# Side-chain edits in a minibinder against rat SUMO3

How does a small protein grip a polar surface where charged groups already have water for a partner? This site on the ubiquitin-like domain of rat SUMO3 combines exposed strands with loops rich in aspartate and glutamate, so any contact must repay the cost of displacing that water.

Target: DHINLKVAGQDGSVVQFKIKRHTPLSKLMKAYCERQGLSMRQIRFRFDGQPINETDTPAQLEMEDEDTIDVFQQQTGG

Starting binder, 81 residues: ETELERLLREAGIPSYTPERLNELVALFREDFKNYEGPVDENGRRFGYIPKSQYQLFKAVKQRRRQLRRERRRERERRRHQ

The predicted pose of the binder on its target:
């Protein structure tokens, strides 16, 4: 019912979260930011090289147990 | 040569099929549960699992998802014929 997802930062950090397949990933992203003391505006989350939208769920992205979400510094055009 | 193909070659796995990808995912999942025990606030992880194997695991899962999506598109194409 739940799957384990890893959130990997560019500094080599990994934080694990459990989440239901149909729960929006925004919940995980918010929890990650709170745990790490980061702002959602300052970072981006990607899965399989693609940005994760706030309404995406693990089921919609076909995520499986032990999949990895990558965190990157937000690259702004300005 | 793709990054997946290079990683497979370096790991001694010269080719793959969808069935082999499933087997690899299962093996890596068990290994990386122990390897990723865990990266804590200090960034510690099991250091004896090479980084390339972790990248291989990610690449294998990505390829398996890609193949699943391609099969879905093929089924949809056949429905419209």
């Amino acid at each position: 019912d739940h799957i384990n997802l890893k959130v990997a930062g560019q500094d080599g950090s990994v934080v694990q979260f459990k989440i239901k397949r149909h729960t929006p990933l925004s919940k995980l992203m918010k929890a990650y930011c709170e745990r790490q003391g980061l702002s959602m505006r300052q970072i981006r989350f990607r899965f399989d090289g693609q940005p994760i939208n706030e309404t995406d769920t693990p089921a919609q992205l076909e995520m499986e147990d032990e999949d990895t979400i990558d965190v990157f510094q937000q690259q702004t055009g300005g | 040569e793709t990054e997946l193909e290079r990683l497979l070659r370096e790991a001694g796995i010269p080719s793959y099929t969808p069935e082999r990808l499933n087997e690899l995912v299962a093996l890596f999942r068990e290994d990386f549960k122990n390897y990723e025990g865990p990266v804590d606030e200090n960034g510690r992880r099991f250091g004896y699992i090479p980084k390339s194997q972790y990248q291989l695991f990610k690449a294998v899962k990505q390829r398996r998802r890609q193949l699943r999506r391609e099969r879905r598109r093929e089924r949809e194409r056949r429905r419209h014929q």

Every structure and binding outcome here is computed, and nothing has been measured. Each mutant is made from, and compared with, the best design so far, called the reference.

## 1. Binder positions 58 and 65

Helix 3 gets threonine in place of Lys58 and glutamate in place of Arg65. The starting binder has no reliable docked position, so neither has known partners. If we introduce both, what we see is looser predicted binding. Docking stays uncertain. Losing positive charge may hurt near an acidic site, but no contacts confirm this.

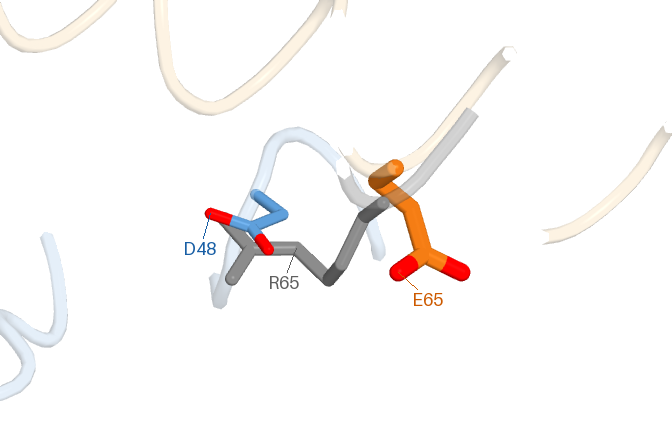
Glutamate in place of Arg65 near target Asp48, with the old binder overlaid on the new pose (old side chain gray, new orange, target residues blue). Each close-up shows one of several predicted models, with close polar atoms joined by dashes; the discussion ignores those that don't recur across predictions.

## 2. Binder position 65

Next is lysine in place of Arg65, again without known partners. It seems from the prediction that this mutant binds less strongly than the reference. It also docks unreliably. The charge is preserved, so arginine's longer reach or forked, hydrogen-bonding tip may matter.

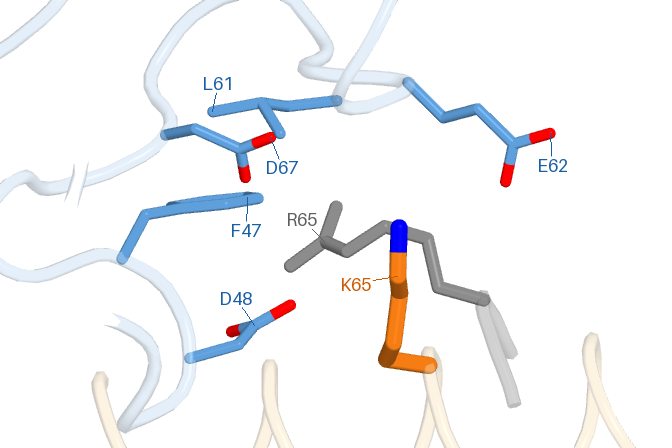
Lysine in place of Arg65, with target Phe47, Asp48, Leu61, Glu62 and Asp67.

## 3. Binder position 65

Now glutamate in place of Arg65 comes alone, on the same unsettled starting binder. Here is the call: predicted binding is down. No dependable pose emerges, but the charge reversal evidently suffices for a loss without the Lys58 edit.

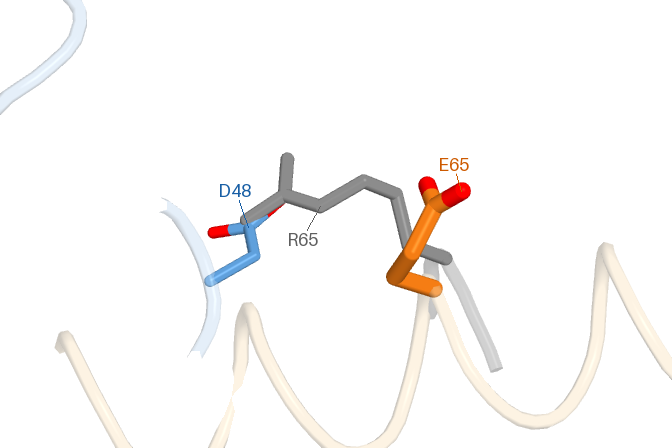
Glutamate in place of Arg65 near target Asp48, with the old binder overlaid on the new pose.

## 4. Binder positions 41 and 68

This mutant has tryptophan in place of Glu41, in a loop, and asparagine in place of Arg68, in helix 3. Neither original has assignable contacts. Following these edits, the binder is predicted to bind more weakly. Its placement remains unresolved, and neither edit can be singled out.

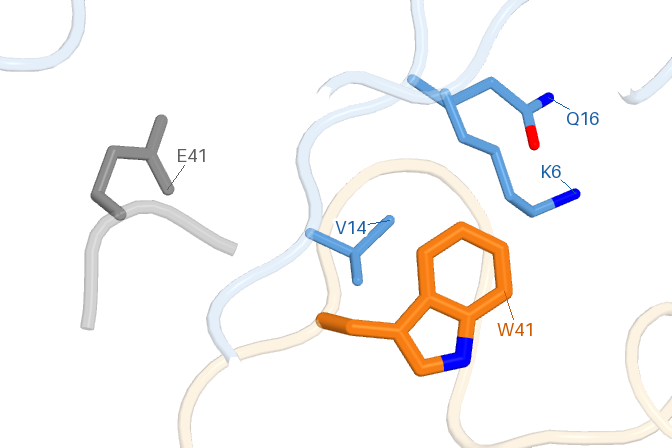
Tryptophan in place of Glu41 near target Lys6, Val14 and Gln16, with the old binder overlaid on the new pose.

## 5. Binder position 35

Phenylalanine in place of Tyr35 removes a hydroxyl from helix 2, where contacts are so far undefined. The computed consequence for complex formation is a gain. A credible pose appears, with Phe35 against target Lys6. A plain ring may suit lysine's hydrocarbon stem better than one carrying a polar group. This mutant becomes the reference.

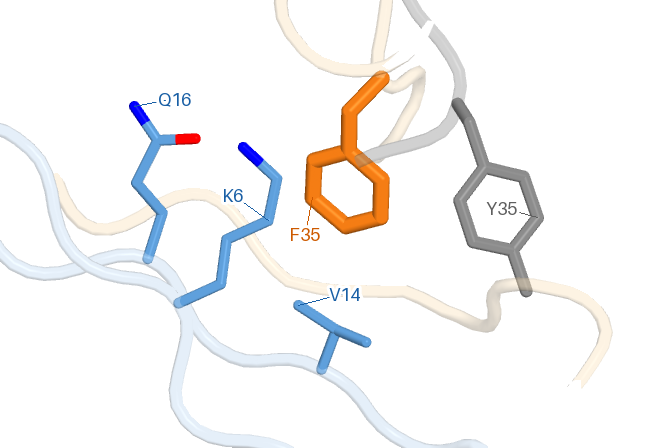
Phenylalanine in place of Tyr35 near target Lys6, Val14 and Gln16, with the old binder overlaid on the new pose.

## 6. Binder positions 32 and 47

The edits are isoleucine in place of Phe32 (helix 2) and leucine in place of Gly47 (loop). Phe32 rests on target Lys6 and makes a backbone hydrogen bond to it, while Gly47 pairs backbone to backbone with target Val14. Introduced into the reference, they produce a predicted gain in binding.

The binder repositions. Ile32 has no lasting contact, Leu47 leans on target Val14, and binder Arg45 takes over the backbone pairing. Binder Glu36 gains a salt bridge to target Lys6, and binder Asn42 a backbone hydrogen bond to target Gln36. Contacts with target Phe17, Arg35 and Glu66 disappear. Leucine against valine is a plausible hydrophobic benefit, though the edits cannot be separated. Both carry forward.

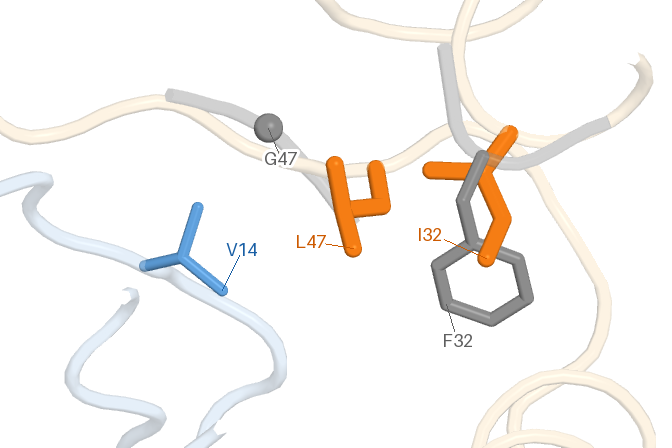
Leucine in place of Gly47 and isoleucine in place of Phe32, with target Val14 and the old binder overlaid on the new pose.

## 7. Binder position 57

Tyrosine in place of Phe57 changes a helix 3 ring that only grazes target Glu66. If we introduce it, the model shows tighter binding. The added hydroxyl hydrogen-bonds to the backbone of target Glu66, and binder Arg29 regains its packing against that residue. The hydroxyl probably helps because it has a partner within reach. Tyr57 joins the reference.

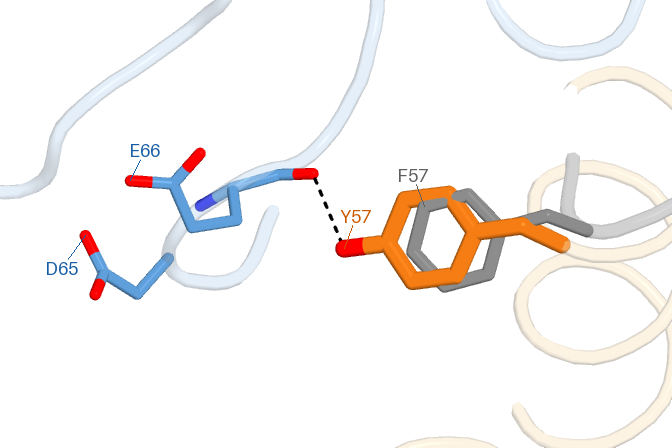
Tyrosine in place of Phe57, with target Asp65 and Glu66.

## 8. Binder positions 46 and 65

Here we have leucine in place of Phe46 and tryptophan in place of Arg65. Phe46, in the loop, brushes target Asp11 and Gly12. Arg65 lies against target Phe47 and Glu62 and forms salt bridges with target Asp48 and Asp67. It seems this mutant binds far less strongly than the reference in the model. Reliable docking is lost. A bulky neutral ring cannot replace those salt bridges, which is the likelier explanation, although Leu46 may contribute.

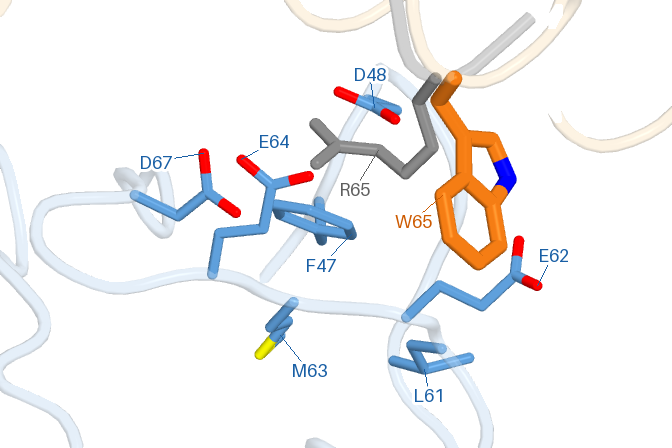
Tryptophan in place of Arg65, overlaid on the earlier design's pose, with target residues including Phe47, Asp48, Glu62 and Asp67.

## 9. Binder position 34

Aspartate in place of Asn34 alters a helix 2 residue with no persistent target contact. The call here: computed binding is down. Asp34 makes none either, so contacts do not explain the loss. Long-range repulsion from the acidic site is one possibility.

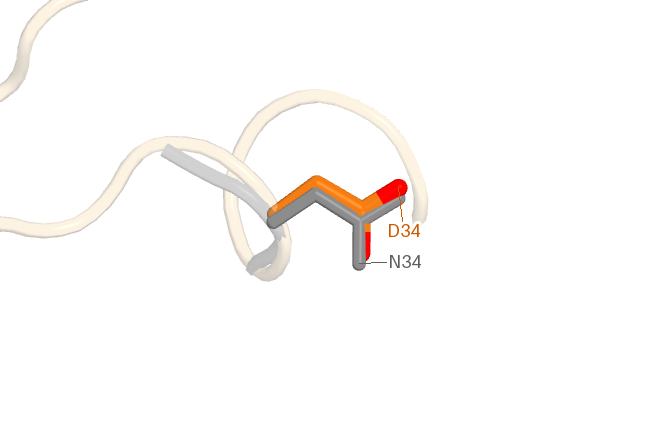
Aspartate in place of Asn34, with no target residue close enough to draw.

## 10. Binder positions 39 and 62

This pair is glutamine in place of Val39, a loop residue without stable target contact, and phenylalanine in place of Gln62, which sits in helix 3 against target Asp48. Following these edits, the binder is expected to bind more strongly. Gln39 stays out of contact, Phe62 still lies on target Asp48, and binder Leu4 joins it there. Binder Arg45 loses its packing on target Val14. Fuller packing around target Asp48 may help, but neither edit is tested alone. Both enter the reference.

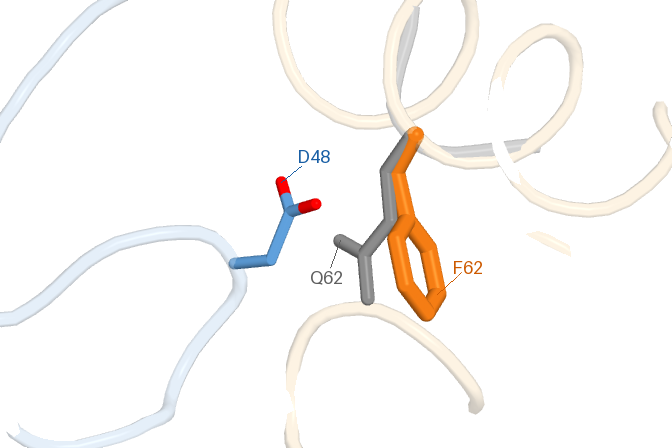
Phenylalanine in place of Gln62, with target Asp48.

## 11. Binder position 54

Serine in place of Tyr54 shortens a helix 3 side chain that both covers and hydrogen-bonds to target Thr68. The predicted consequence for the complex is a large loss. Ser54 holds no contact, and binder Arg44 loses its hydrogen bond to target Gln36. Serine keeps a hydroxyl but presumably lacks the reach to deliver it, as well as the ring's packing surface.

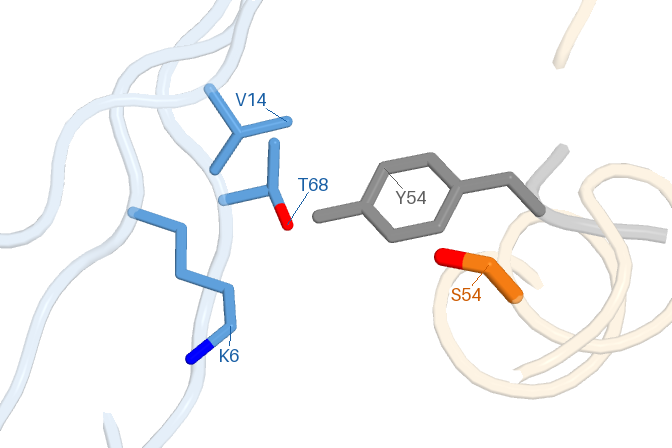
Serine in place of Tyr54, with target Lys6, Val14 and Thr68.

## 12. Binder position 72

Lysine in place of Arg72 changes a helix 3 residue salt-bridged to target Glu62. Introduced into the reference, it produces essentially no net change in predicted binding. Lysine keeps the bridge, suggesting that either positive side chain serves here. The reference retains Arg72.

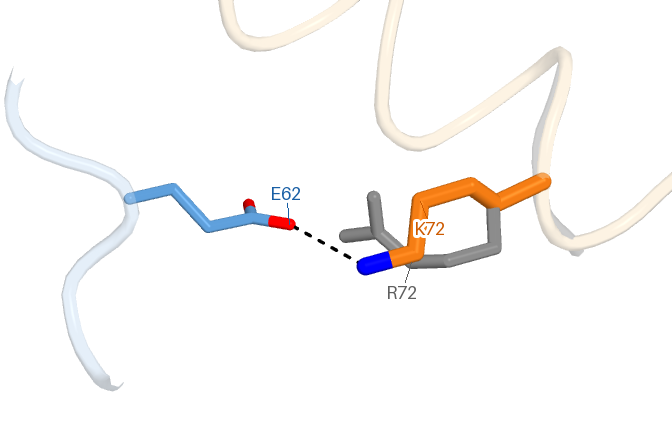
Lysine in place of Arg72, with target Glu62.

## 13. Binder position 45

Now comes tyrosine in place of Arg45, the loop residue whose backbone pairs with target Val14. If we introduce it, what we see is far looser modelled binding.

Tyr45 keeps the pairing, packs on target Val14 and hydrogen-bonds to target Lys6 and Gln16. However, the pose moves. Binder Arg64 gains bonds to target Asp65 and Asp67, but binder Glu36 approaches the like charge of target Glu66. Binder Leu4, Arg29 and Arg44 lose their respective packing, salt bridge and hydrogen bond to target Asp48, Asp65 and Gln36. The local gains apparently cost too much elsewhere.

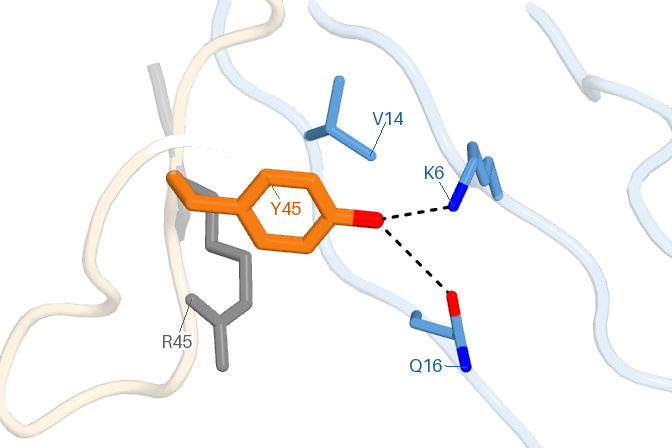
Tyrosine in place of Arg45, with target Lys6, Val14 and Gln16.

## 14. Binder positions 29 and 58

The edits are asparagine in place of Arg29 (helix 2) and histidine in place of Lys58 (helix 3). Arg29 bridges to target Asp65 and rests on target Glu66, while Lys58 bridges to target Asp70 and rests on target Thr68. This mutant seems, by prediction, to bind far less strongly than the reference. Asn29 only skims its partners, His58 keeps just the packing, and binder Tyr57 loses its hydrogen bond. Shorter, largely neutral side chains forfeit both bridges, probably explaining the drop, though each edit's share is unknown.

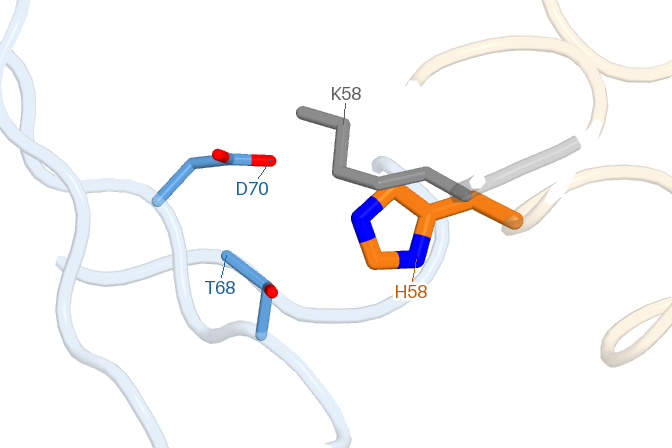
Histidine in place of Lys58, with target Thr68 and Asp70.

## 15. Binder positions 46 and 68

We next have glutamine in place of Phe46, which lies on target Gly12, and histidine in place of Arg68, which bonds to the backbone of target Glu62 and bridges to target Glu64. Here is the call: predicted binding is about flat. Gln46 lightly touches target Asp11, Gly12 and Ser13, and His68 hardly reaches target Glu62. The lost contacts may be dispensable, or the edits may offset each other. Neither is kept.

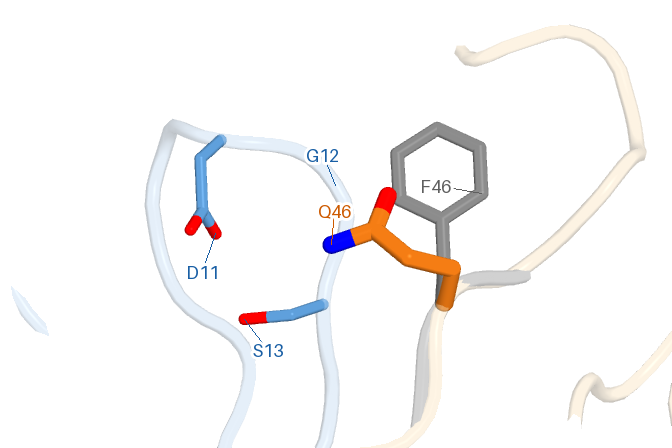
Glutamine in place of Phe46, with target Asp11, Gly12 and Ser13.

## 16. Binder positions 45 and 62

This mutant combines tyrosine in place of Arg45 with asparagine in place of Phe62. The originals pair with target Val14's backbone and pack on target Asp48, respectively. Following these edits, the binder is predicted to bind more weakly.

Both contacts survive, and Tyr45 adds packing on target Val14 and a hydrogen bond to target Lys6. Binder Arg44 gains bonds to target Asp11 and Ser13, but binder Leu4 and Asn42 lose contacts, and binder Arg29 trades its salt bridge for a backbone hydrogen bond. Tyr45 is the likely culprit, since alone it fares even worse.

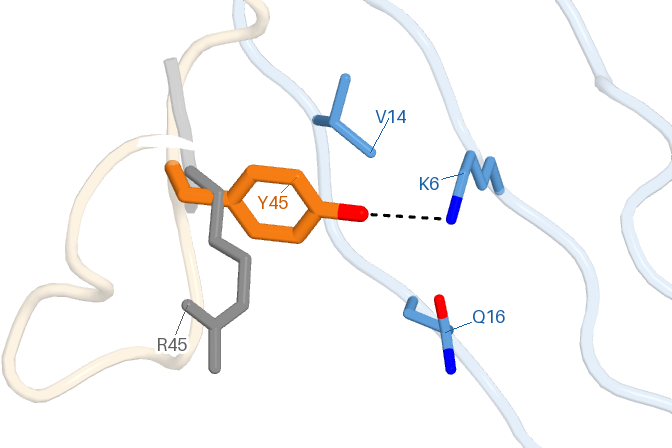
Tyrosine in place of Arg45, with target Lys6, Val14 and Gln16.

## What this target wants

The best design is mutant 10, carrying Ile32, Phe35, Gln39, Leu47, Tyr57 and Phe62. It is predicted to bind far better than the start, with a confidently modelled interface.

Final binder: ETELERLLREAGIPSYTPERLNELVALFREDIKNFEGPQDENGRRFLYIPKSQYQLYKAVKFRRRQLRRERRRERERRRHQ

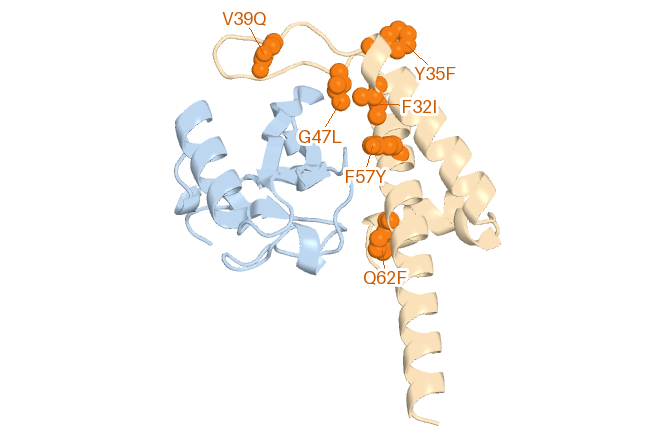
The final complex, with the target pale blue, the binder pale orange and side chains that differ from the start as orange spheres.

The predictions favor long, positive binder side chains facing the target's acids: Arg29 at Asp65, Lys58 at Asp70, and Arg65 between Asp48 and Asp67. Binder Lys61, Arg64 and Arg69 add salt bridges but are untested. Position 72 accepts lysine, and positions 46 and 68 tolerate a joint change.

They also favor tyrosines at binder positions 54 and 57, reaching target Thr68 and the backbone of target Glu66. Along the strand, the preferred arrangement has binder Arg45 pairing with target Val14 and binder Leu47 packed against it. Phenylalanine is favored over tyrosine at binder position 35, though its initial contact does not persist.

The models argue against acidic residues at binder positions 34 and 65, shrinking Tyr54, stripping the central salt bridges, and tyrosine at position 45, whose extra contacts come with losses elsewhere.